# Redesigning a nanobody against a bacterial N-acetyltransferase

The target is a bacterial N-acetyltransferase: MAPGTIRTARETDLPDIVAIYNASIPGRLATADTEPVTVAQRADWFRSFDPSSRPLWVLEEGGEVRAWLSLRSFYGRPAYHRTVEMAVYVASEYQRRGYAGRLLAHALEAAPGLGIATLLAFVFAHNGPSVDLFMRHGFAGWGRLPRVAELDGVERDLLILGRRL

The starting nanobody is: QVQLVESGGGLVQAGGSLRLSCAASGSTLSDSDTGWYRQAPGKQRELVATIIFEDYTRYADSVKGRFTISRDNAKNTVYLQMNSLKPEDTAVYYCRHIEATADGNYIYWGQGTQVTVSS

Here is the predicted structure of the unmutated complex.
Amino acid sequence: MAPGTIRTARETDLPDIVAIYNASIPGRLATADTEPVTVAQRADWFRSFDPSSRPLWVLEEGGEVRAWLSLRSFYGRPAYHRTVEMAVYVASEYQRRGYAGRLLAHALEAAPGLGIATLLAFVFAHNGPSVDLFMRHGFAGWGRLPRVAELDGVERDLLILGRRL
Amino acid sequence: QVQLVESGGGLVQAGGSLRLSCAASGSTLSDSDTGWYRQAPGKQRELVATIIFEDYTRYADSVKGRFTISRDNAKNTVYLQMNSLKPEDTAVYYCRHIEATADGNYIYWGQGTQVTVSS
């Protein structure tokens, strides 16, 4: 098991959360954002999480945030209240140390107690490591949206990976 | 009851080839996610190859260009063609099937087939 502690994010974690997110942008692999975001731009986003229903977790090691995972409402309509979309990000220098897998396992264990029956991950098809991670944790290929994204002039497919609890 | 039966393993010299088969009963492999995993002694089980959406395939870096996953829907069977085998490919190879249903995702594993690559 990888070292570190998983806990609910605090607002004081937001600069580290943003830094980890922004570090993923140049690779054109993990996110649809193409330019860095600021802490100020993400303040309302952070405050939209609720530990009792839609948590944002961090993995902390040695007082530093190494990775984070969010559960957010899918589509935002009442019929979908038991369905969430999941995002997970790991600091670039700490990748391949099992942190994403630990966060994902934590989320899967916690989800029933949060009233969640279905988890979705929206993953670019060319993001092989992310696809492999979700597949290892029992997500299945539920959808393929061909050529819906464009990154640096290259059209990319979006996969919908899903797990019903 | 879903059953997955792997076959095609054995002893082979380095540089040789094997084709593994994973035959399914009680579940249809078409439109499902199937993959091959392997576990060497003292190591964690690792993903080797995956096929989803008819034609989306993923391979571990260590096997790219040497291994090919394919599916024969008429035989309800997934194959792993293993070429240019190396001693480090020695492991028990497992077939895994994920069946997505209204009641949840169900994960099924075969019993495994031994592949031994001698130098």

All structures and binding outcomes here are predictions from computer models, not measurements.

## 1. What does Y56I/R58Y/N105S do?

The binder's Y56 touches target A125, V131 and L159, its R58 forms a salt bridge with target D132, and its N105 hydrogen-bonds to the target backbone at G138, G162 and R164. The variant comes out far behind in the prediction, so the starting design remains the baseline. No reliable pose emerges to show which replacement is responsible.

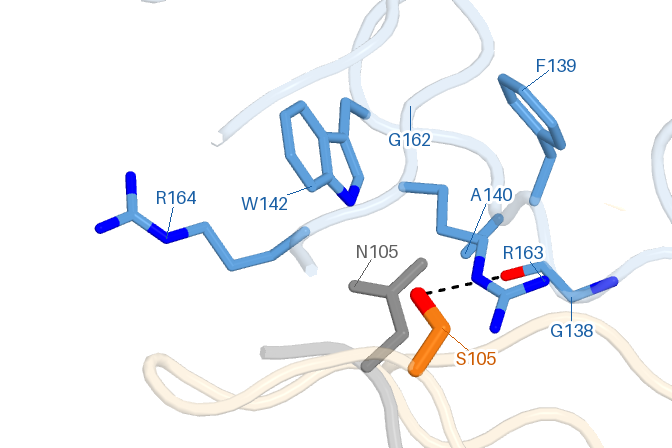
N105S, with the old side chain gray, the new one orange, and target residues including G138, G162 and R164 blue. Each close-up shows one of several predicted models, with close polar atoms joined by dashes; a bond that most other predictions lack is treated as absent in the text.

## 2. How does F53L/E54S/G104P/N105W fare?

Binder F53 lies along target G141 to R144, E54 has no steady partner, G104 grazes target R164, and N105 bonds to the target backbone. Predicted affinity is much lower. The placement is uncertain, but tryptophan probably cannot reproduce the hydrogen bonds of a small amide, and proline may strain the CDR3 loop.

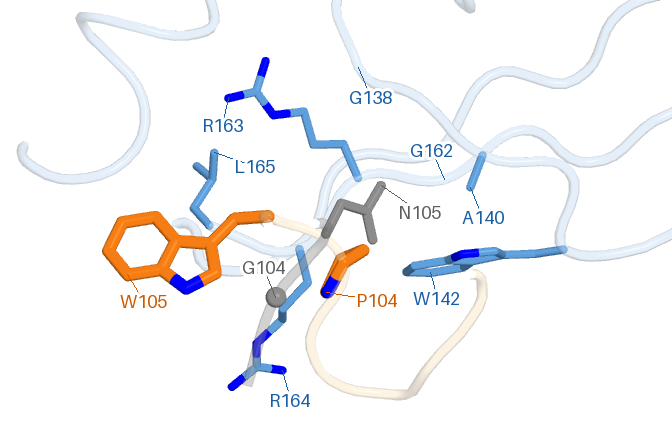
N105W/G104P, superimposed on the baseline pose near target G162, R163 and R164.

## 3. What happens with I52K/F53L/R58K/I98L?

On the binder, I52 brushes target M135, F53 covers the strand around target W142, R58 pairs with target D132, and I98 meets target G138. The set is predicted to diminish binding sharply, and the model finds no convincing complex. One possible cost is placing a charged lysine beside the hydrophobic M135.

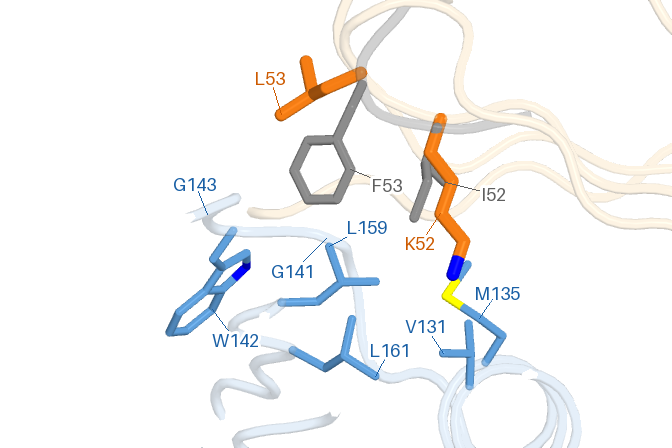
F53L/I52K, overlaid on the baseline pose beside target M135, W142 and L159.

## 4. What comes of F53L/Y56W/R58M/A100V?

In CDR2, F53 and Y56 share target L159, while R58 touches target G128 and D132. Binder A100 skims target A140 and W142. This variant comes out ahead in the prediction and becomes the baseline.

L53 still covers target G141 to R144, W56 spans target A125, R144 and L159, and M58 rests on target G128 and V131. V100 stays peripheral. The salt bridges from binder R58 and D55 disappear, as does R96's hydrogen bond, but framework Y37 and R45 gain bonds to target D132 and R136. Nonpolar packing may suit this patch better than exposed charge pairs, though no replacement is tested alone.

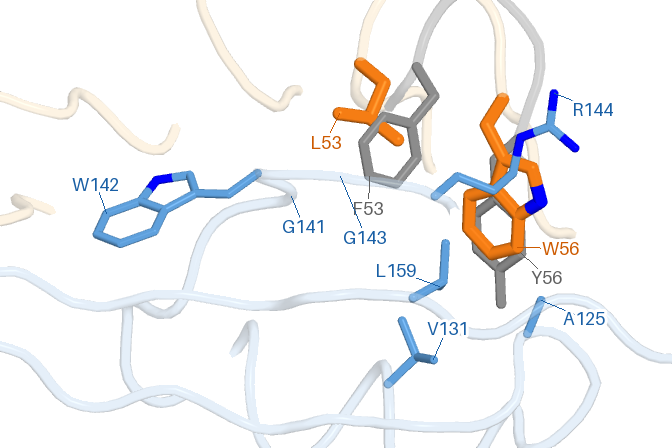
F53L/Y56W beside target A125, W142, R144 and L159.

## 5. Where does D33N/T50V/I98M/G104S lead?

Binder D33 hydrogen-bonds to the backbone of target G141 and, like I98 and more faintly T50, touches target M135. G104 sits at the edge of target R164 and L165. The modelled interaction gets much weaker, with no dependable pose. Changing three neighbours of M135 together may spoil the fit around it.

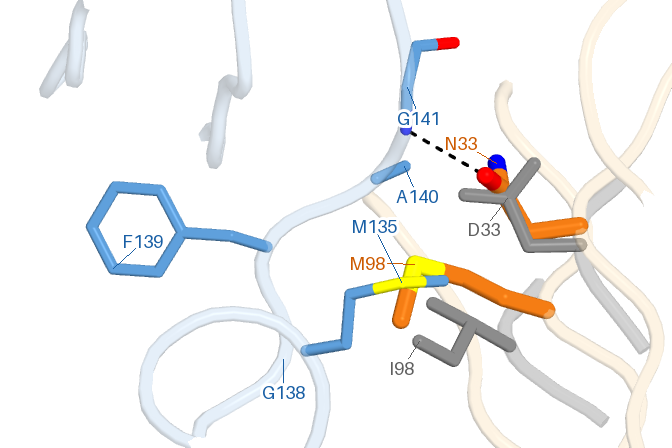
D33N/I98M near target M135, A140 and G141.

## 6. What is the effect of W56F/G104A/N105Q?

The binder's W56 lies against target A125, R144 and L159, while G104 and N105 sit by target R164, the latter hydrogen-bonding to it. The combination is predicted to be strongly deleterious. The geometry is unresolved, but a smaller ring or a loop stiffened by losing glycine could contribute.

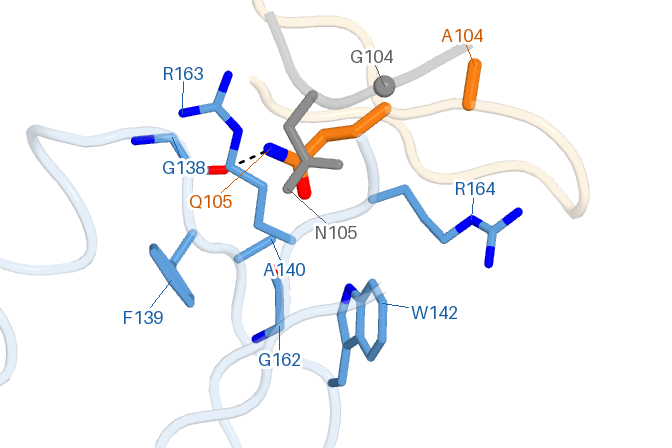
N105Q/G104A beside target G138, G162 and R164.

## 7. How does T50H/L53I/A102H compare?

Binder T50 and A102 lightly touch target M135 and R164, respectively, and L53 follows target G141 to R144. Predicted affinity is far lower, and the nanobody cannot be placed with confidence. The histidines may crowd the interface, or isoleucine, which branches closer to the backbone than leucine, may fit the strand poorly.

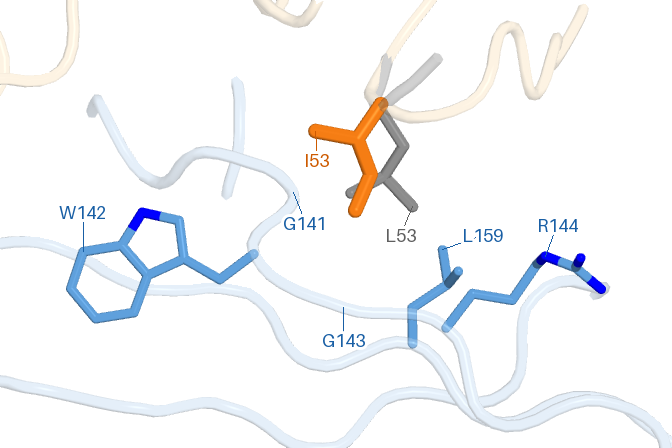
L53I against target G141 to R144 and L159.

## 8. What does R96H/N105Q/I107L change?

In CDR3, R96 only grazes target M135, N105 bonds to the backbone of target G138, G162 and R164, and I107 rests on G138. These replacements are predicted to boost binding and are carried forward.

H96 now packs against M135 and hydrogen-bonds to its backbone. Q105 keeps the bonds to G138 and G162 but loses R164, and L107 stays on G138. Binder Y37 and L47 also gain backbone-mediated bonds with target D132. The compact histidine may suit this helix better than arginine does, but the credit belongs to the trio. N105Q also appeared in variant 6, so its company evidently matters.

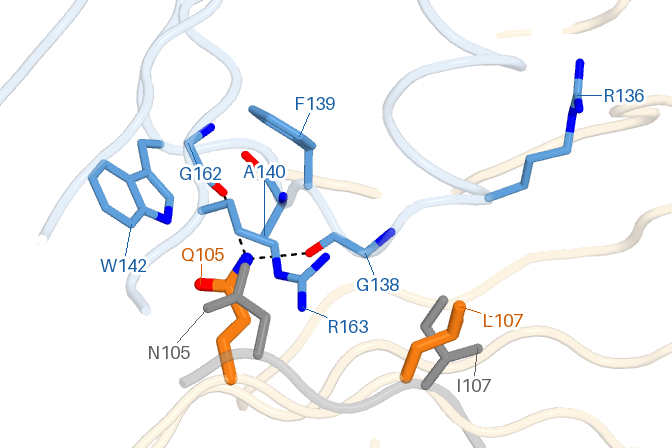
N105Q/I107L near target R136, G138 and G162.

## 9. What if W56Y/Q105N/L107I restores three original residues?

Binder W56 contacts target A125, R144 and L159, while Q105 and L107 both meet target G138. The reversal is predicted to be roughly neutral, and the baseline stands.

Y56 touches R144 and hydrogen-bonds to target D157, while binder M58 picks up A125 and L159. N105 bonds to target G138 and G162, and I107 lies on target H137 and G138. Undoing two of variant 8's replacements costs little here, which hints that R96H mattered most, although W56Y clouds the comparison.

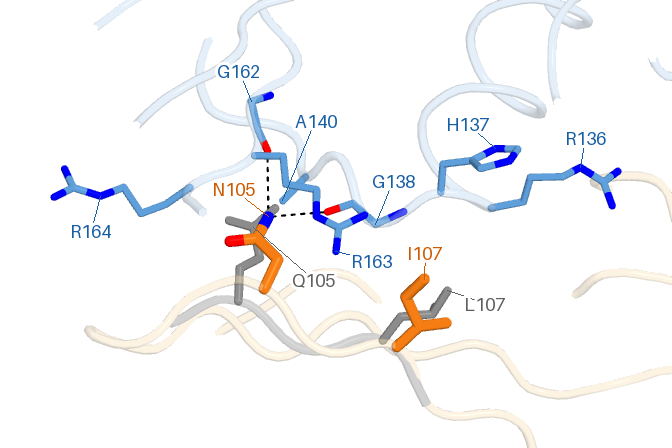
Q105N/L107I near target H137, G138, G162 and R163.

## 10. What follows from D33G/L53I/Q105A?

The binder's D33 bonds to the target backbone at G141, its Q105 does so at G138 and G162, and its L53 covers the strand around target W142. The variant falls far behind in the prediction. There is no trustworthy pose, but glycine and alanine cannot make side-chain hydrogen bonds, so two anchors are probably lost.

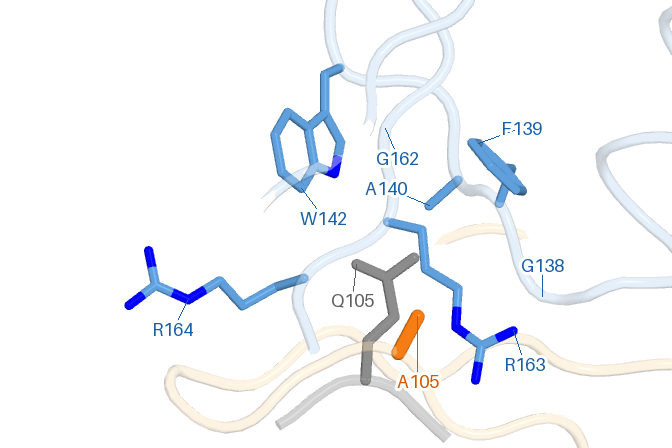
Q105A, laid onto the baseline pose near target G138 and G162.

## 11. How does the interface take T50Y/M58I/Q105H?

Binder T50 and M58 touch target M135 and V131, respectively, and Q105 bonds to the target backbone. The modelled interaction becomes far weaker, leaving the arrangement uncertain. Tyrosine may be too large beside M135, and histidine may not match the amide's bonding geometry.

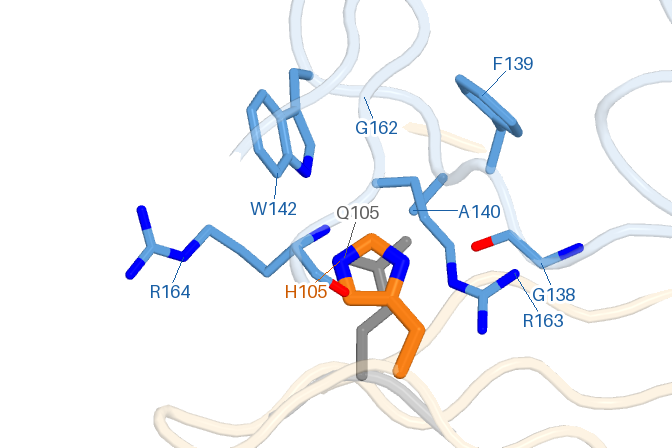
Q105H beside target G138, W142 and G162.

## 12. Does E54K/E99D/A102S make a difference?

None of the binder's E54, E99 and A102 has a steady contact with the target. Predicted affinity is higher, making this the new baseline. The new residues have no lasting partners either, and binder T50 loosens against target M135, so contacts do not explain the gain. Altered charge or loop shape might.

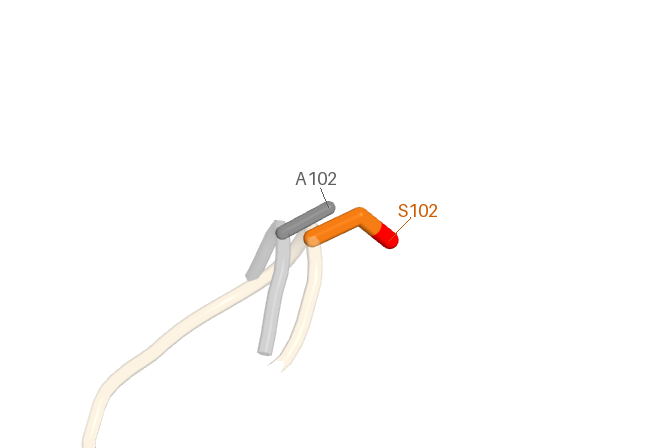
A102S, with no target residue close enough to draw.

## 13. What does L53Y/I98L/L107F bring?

Binder L53 lines target G141 to R144, I98 sits among target M135, G138 and A140, and L107 also meets G138. The change is predicted to be highly deleterious, and no clear binding mode appears. Since phenylalanine fitted at position 53 originally, a ring there is an incomplete explanation. Tyrosine's hydroxyl or crowding around G138 may contribute.

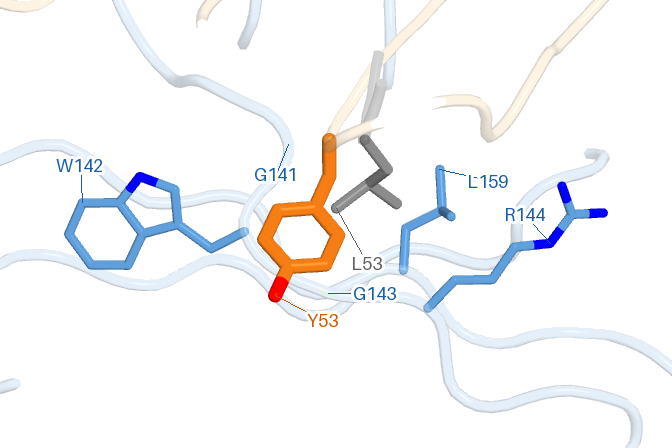
L53Y beside target G141 to R144 and L159.

## 14. What about T28S/T34V/T57I?

These three binder threonines have no consistent contact with the target. Predicted affinity is about the same, and the baseline is kept. The replacements also stay clear of the target, which may explain the tolerance, although binder T50 regains its packing on target M135.

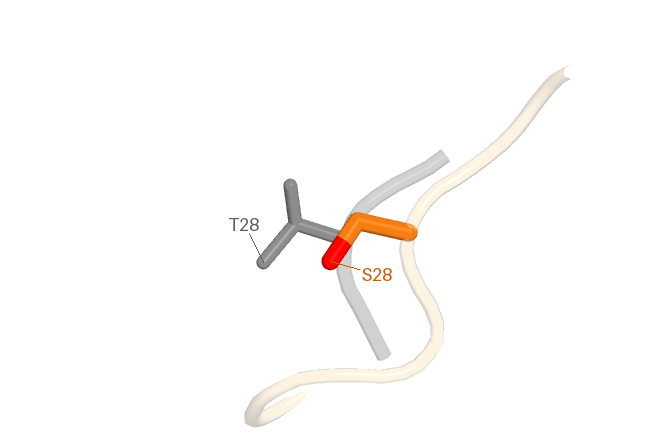
T28S, with no target residue within drawing range.

## 15. How does D33K/I98S/Q105Y/L107I turn out?

Binder D33 and I98 both touch target M135 and A140, Q105 hydrogen-bonds to target G138, G162 and W142, and L107 contacts G138. The set is predicted to diminish binding greatly. Without a settled pose the cause is speculative, but reversing a charge, removing hydrophobic packing and losing the amide could each hurt.

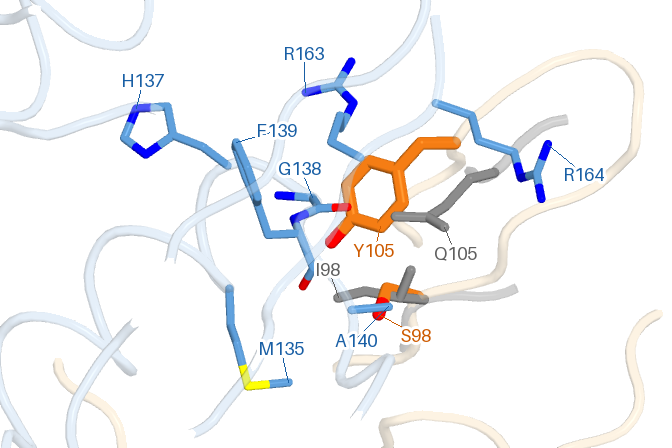
Q105Y/I98S, superimposed on the baseline pose near target M135, G138 and A140.

## 16. What results from M58L/Q105Y/L107M?

The binder's M58 rests on target G128 and V131, while Q105 and L107 converge on target G138. The variant lands far behind in the prediction, without a credible pose. Q105Y is shared with variant 15 and is a reasonable suspect, since its ring may not fit where the amide does.

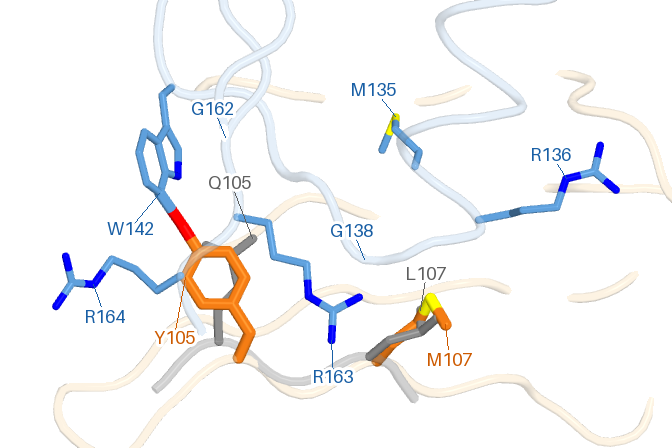
Q105Y/L107M near target G138, W142 and G162.

## 17. Where does D33T/T50I/L53N/L107N stand?

Binder D33 bonds to target G141, T50 brushes target M135, and L53 and L107 cover surfaces around target G143 and G138. The modelled interaction gets much weaker, and its geometry is unreliable. Swapping two leucines for polar asparagines plausibly sacrifices packing, so the baseline's nonpolar side chains may matter here.

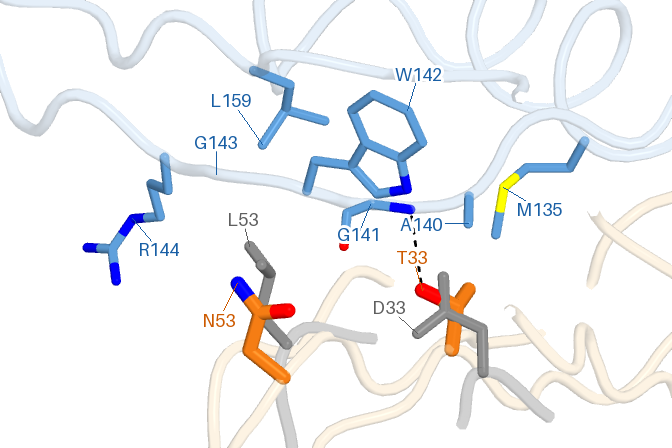
L53N/D33T near target M135, G141 and W142.

## What this target wants from a binder

The best design is variant 12, whose predicted affinity is far higher than the starting nanobody's. It combines F53L/Y56W/R58M/A100V, R96H/N105Q/I107L and E54K/E99D/A102S in a confidently modelled complex.

Its sequence is: QVQLVESGGGLVQAGGSLRLSCAASGSTLSDSDTGWYRQAPGKQRELVATIILKDWTMYADSVKGRFTISRDNAKNTVYLQMNSLKPEDTAVYYCHHIDVTSDGQYLYWGQGTQVTVSS

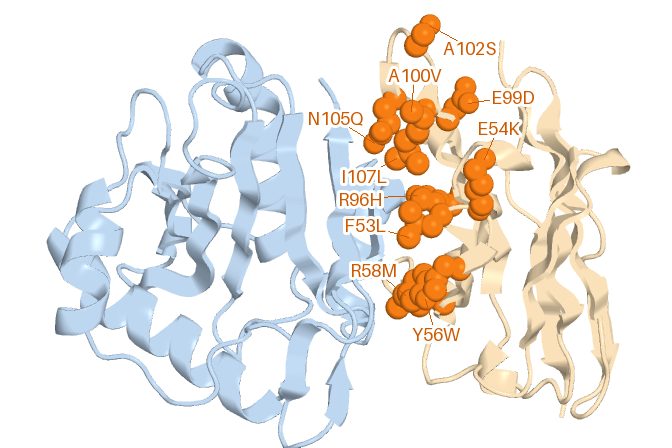
The final complex, with the target pale blue, the binder pale orange, and side chains that differ from the start as orange spheres.

The predictions favor a largely nonpolar CDR2: leucine at 53 along target G141 to R144, tryptophan or tyrosine at 56 beside target R144, and methionine at 58 against target V131. Around target M135, they favor binder D33, I52, H96 and I98, with a small threonine at 50.

Much of the modelled hydrogen bonding goes to the target's backbone, often at glycines, which have no side chain to block the approach. Binder D33 reaches target G141, and an amide at 105, glutamine or asparagine, reaches target G138 and G162. Leucine or isoleucine at 107 covers G138, while framework Y37, R45 and L47 hold the target helix at D132 and R136.

The predictions argue against replacing binder D33, T50, I98 or G104, losing the amide at 105, or putting isoleucine, tyrosine or asparagine at 53. Each of these was tried only alongside other replacements, so the warnings apply most firmly to the combinations.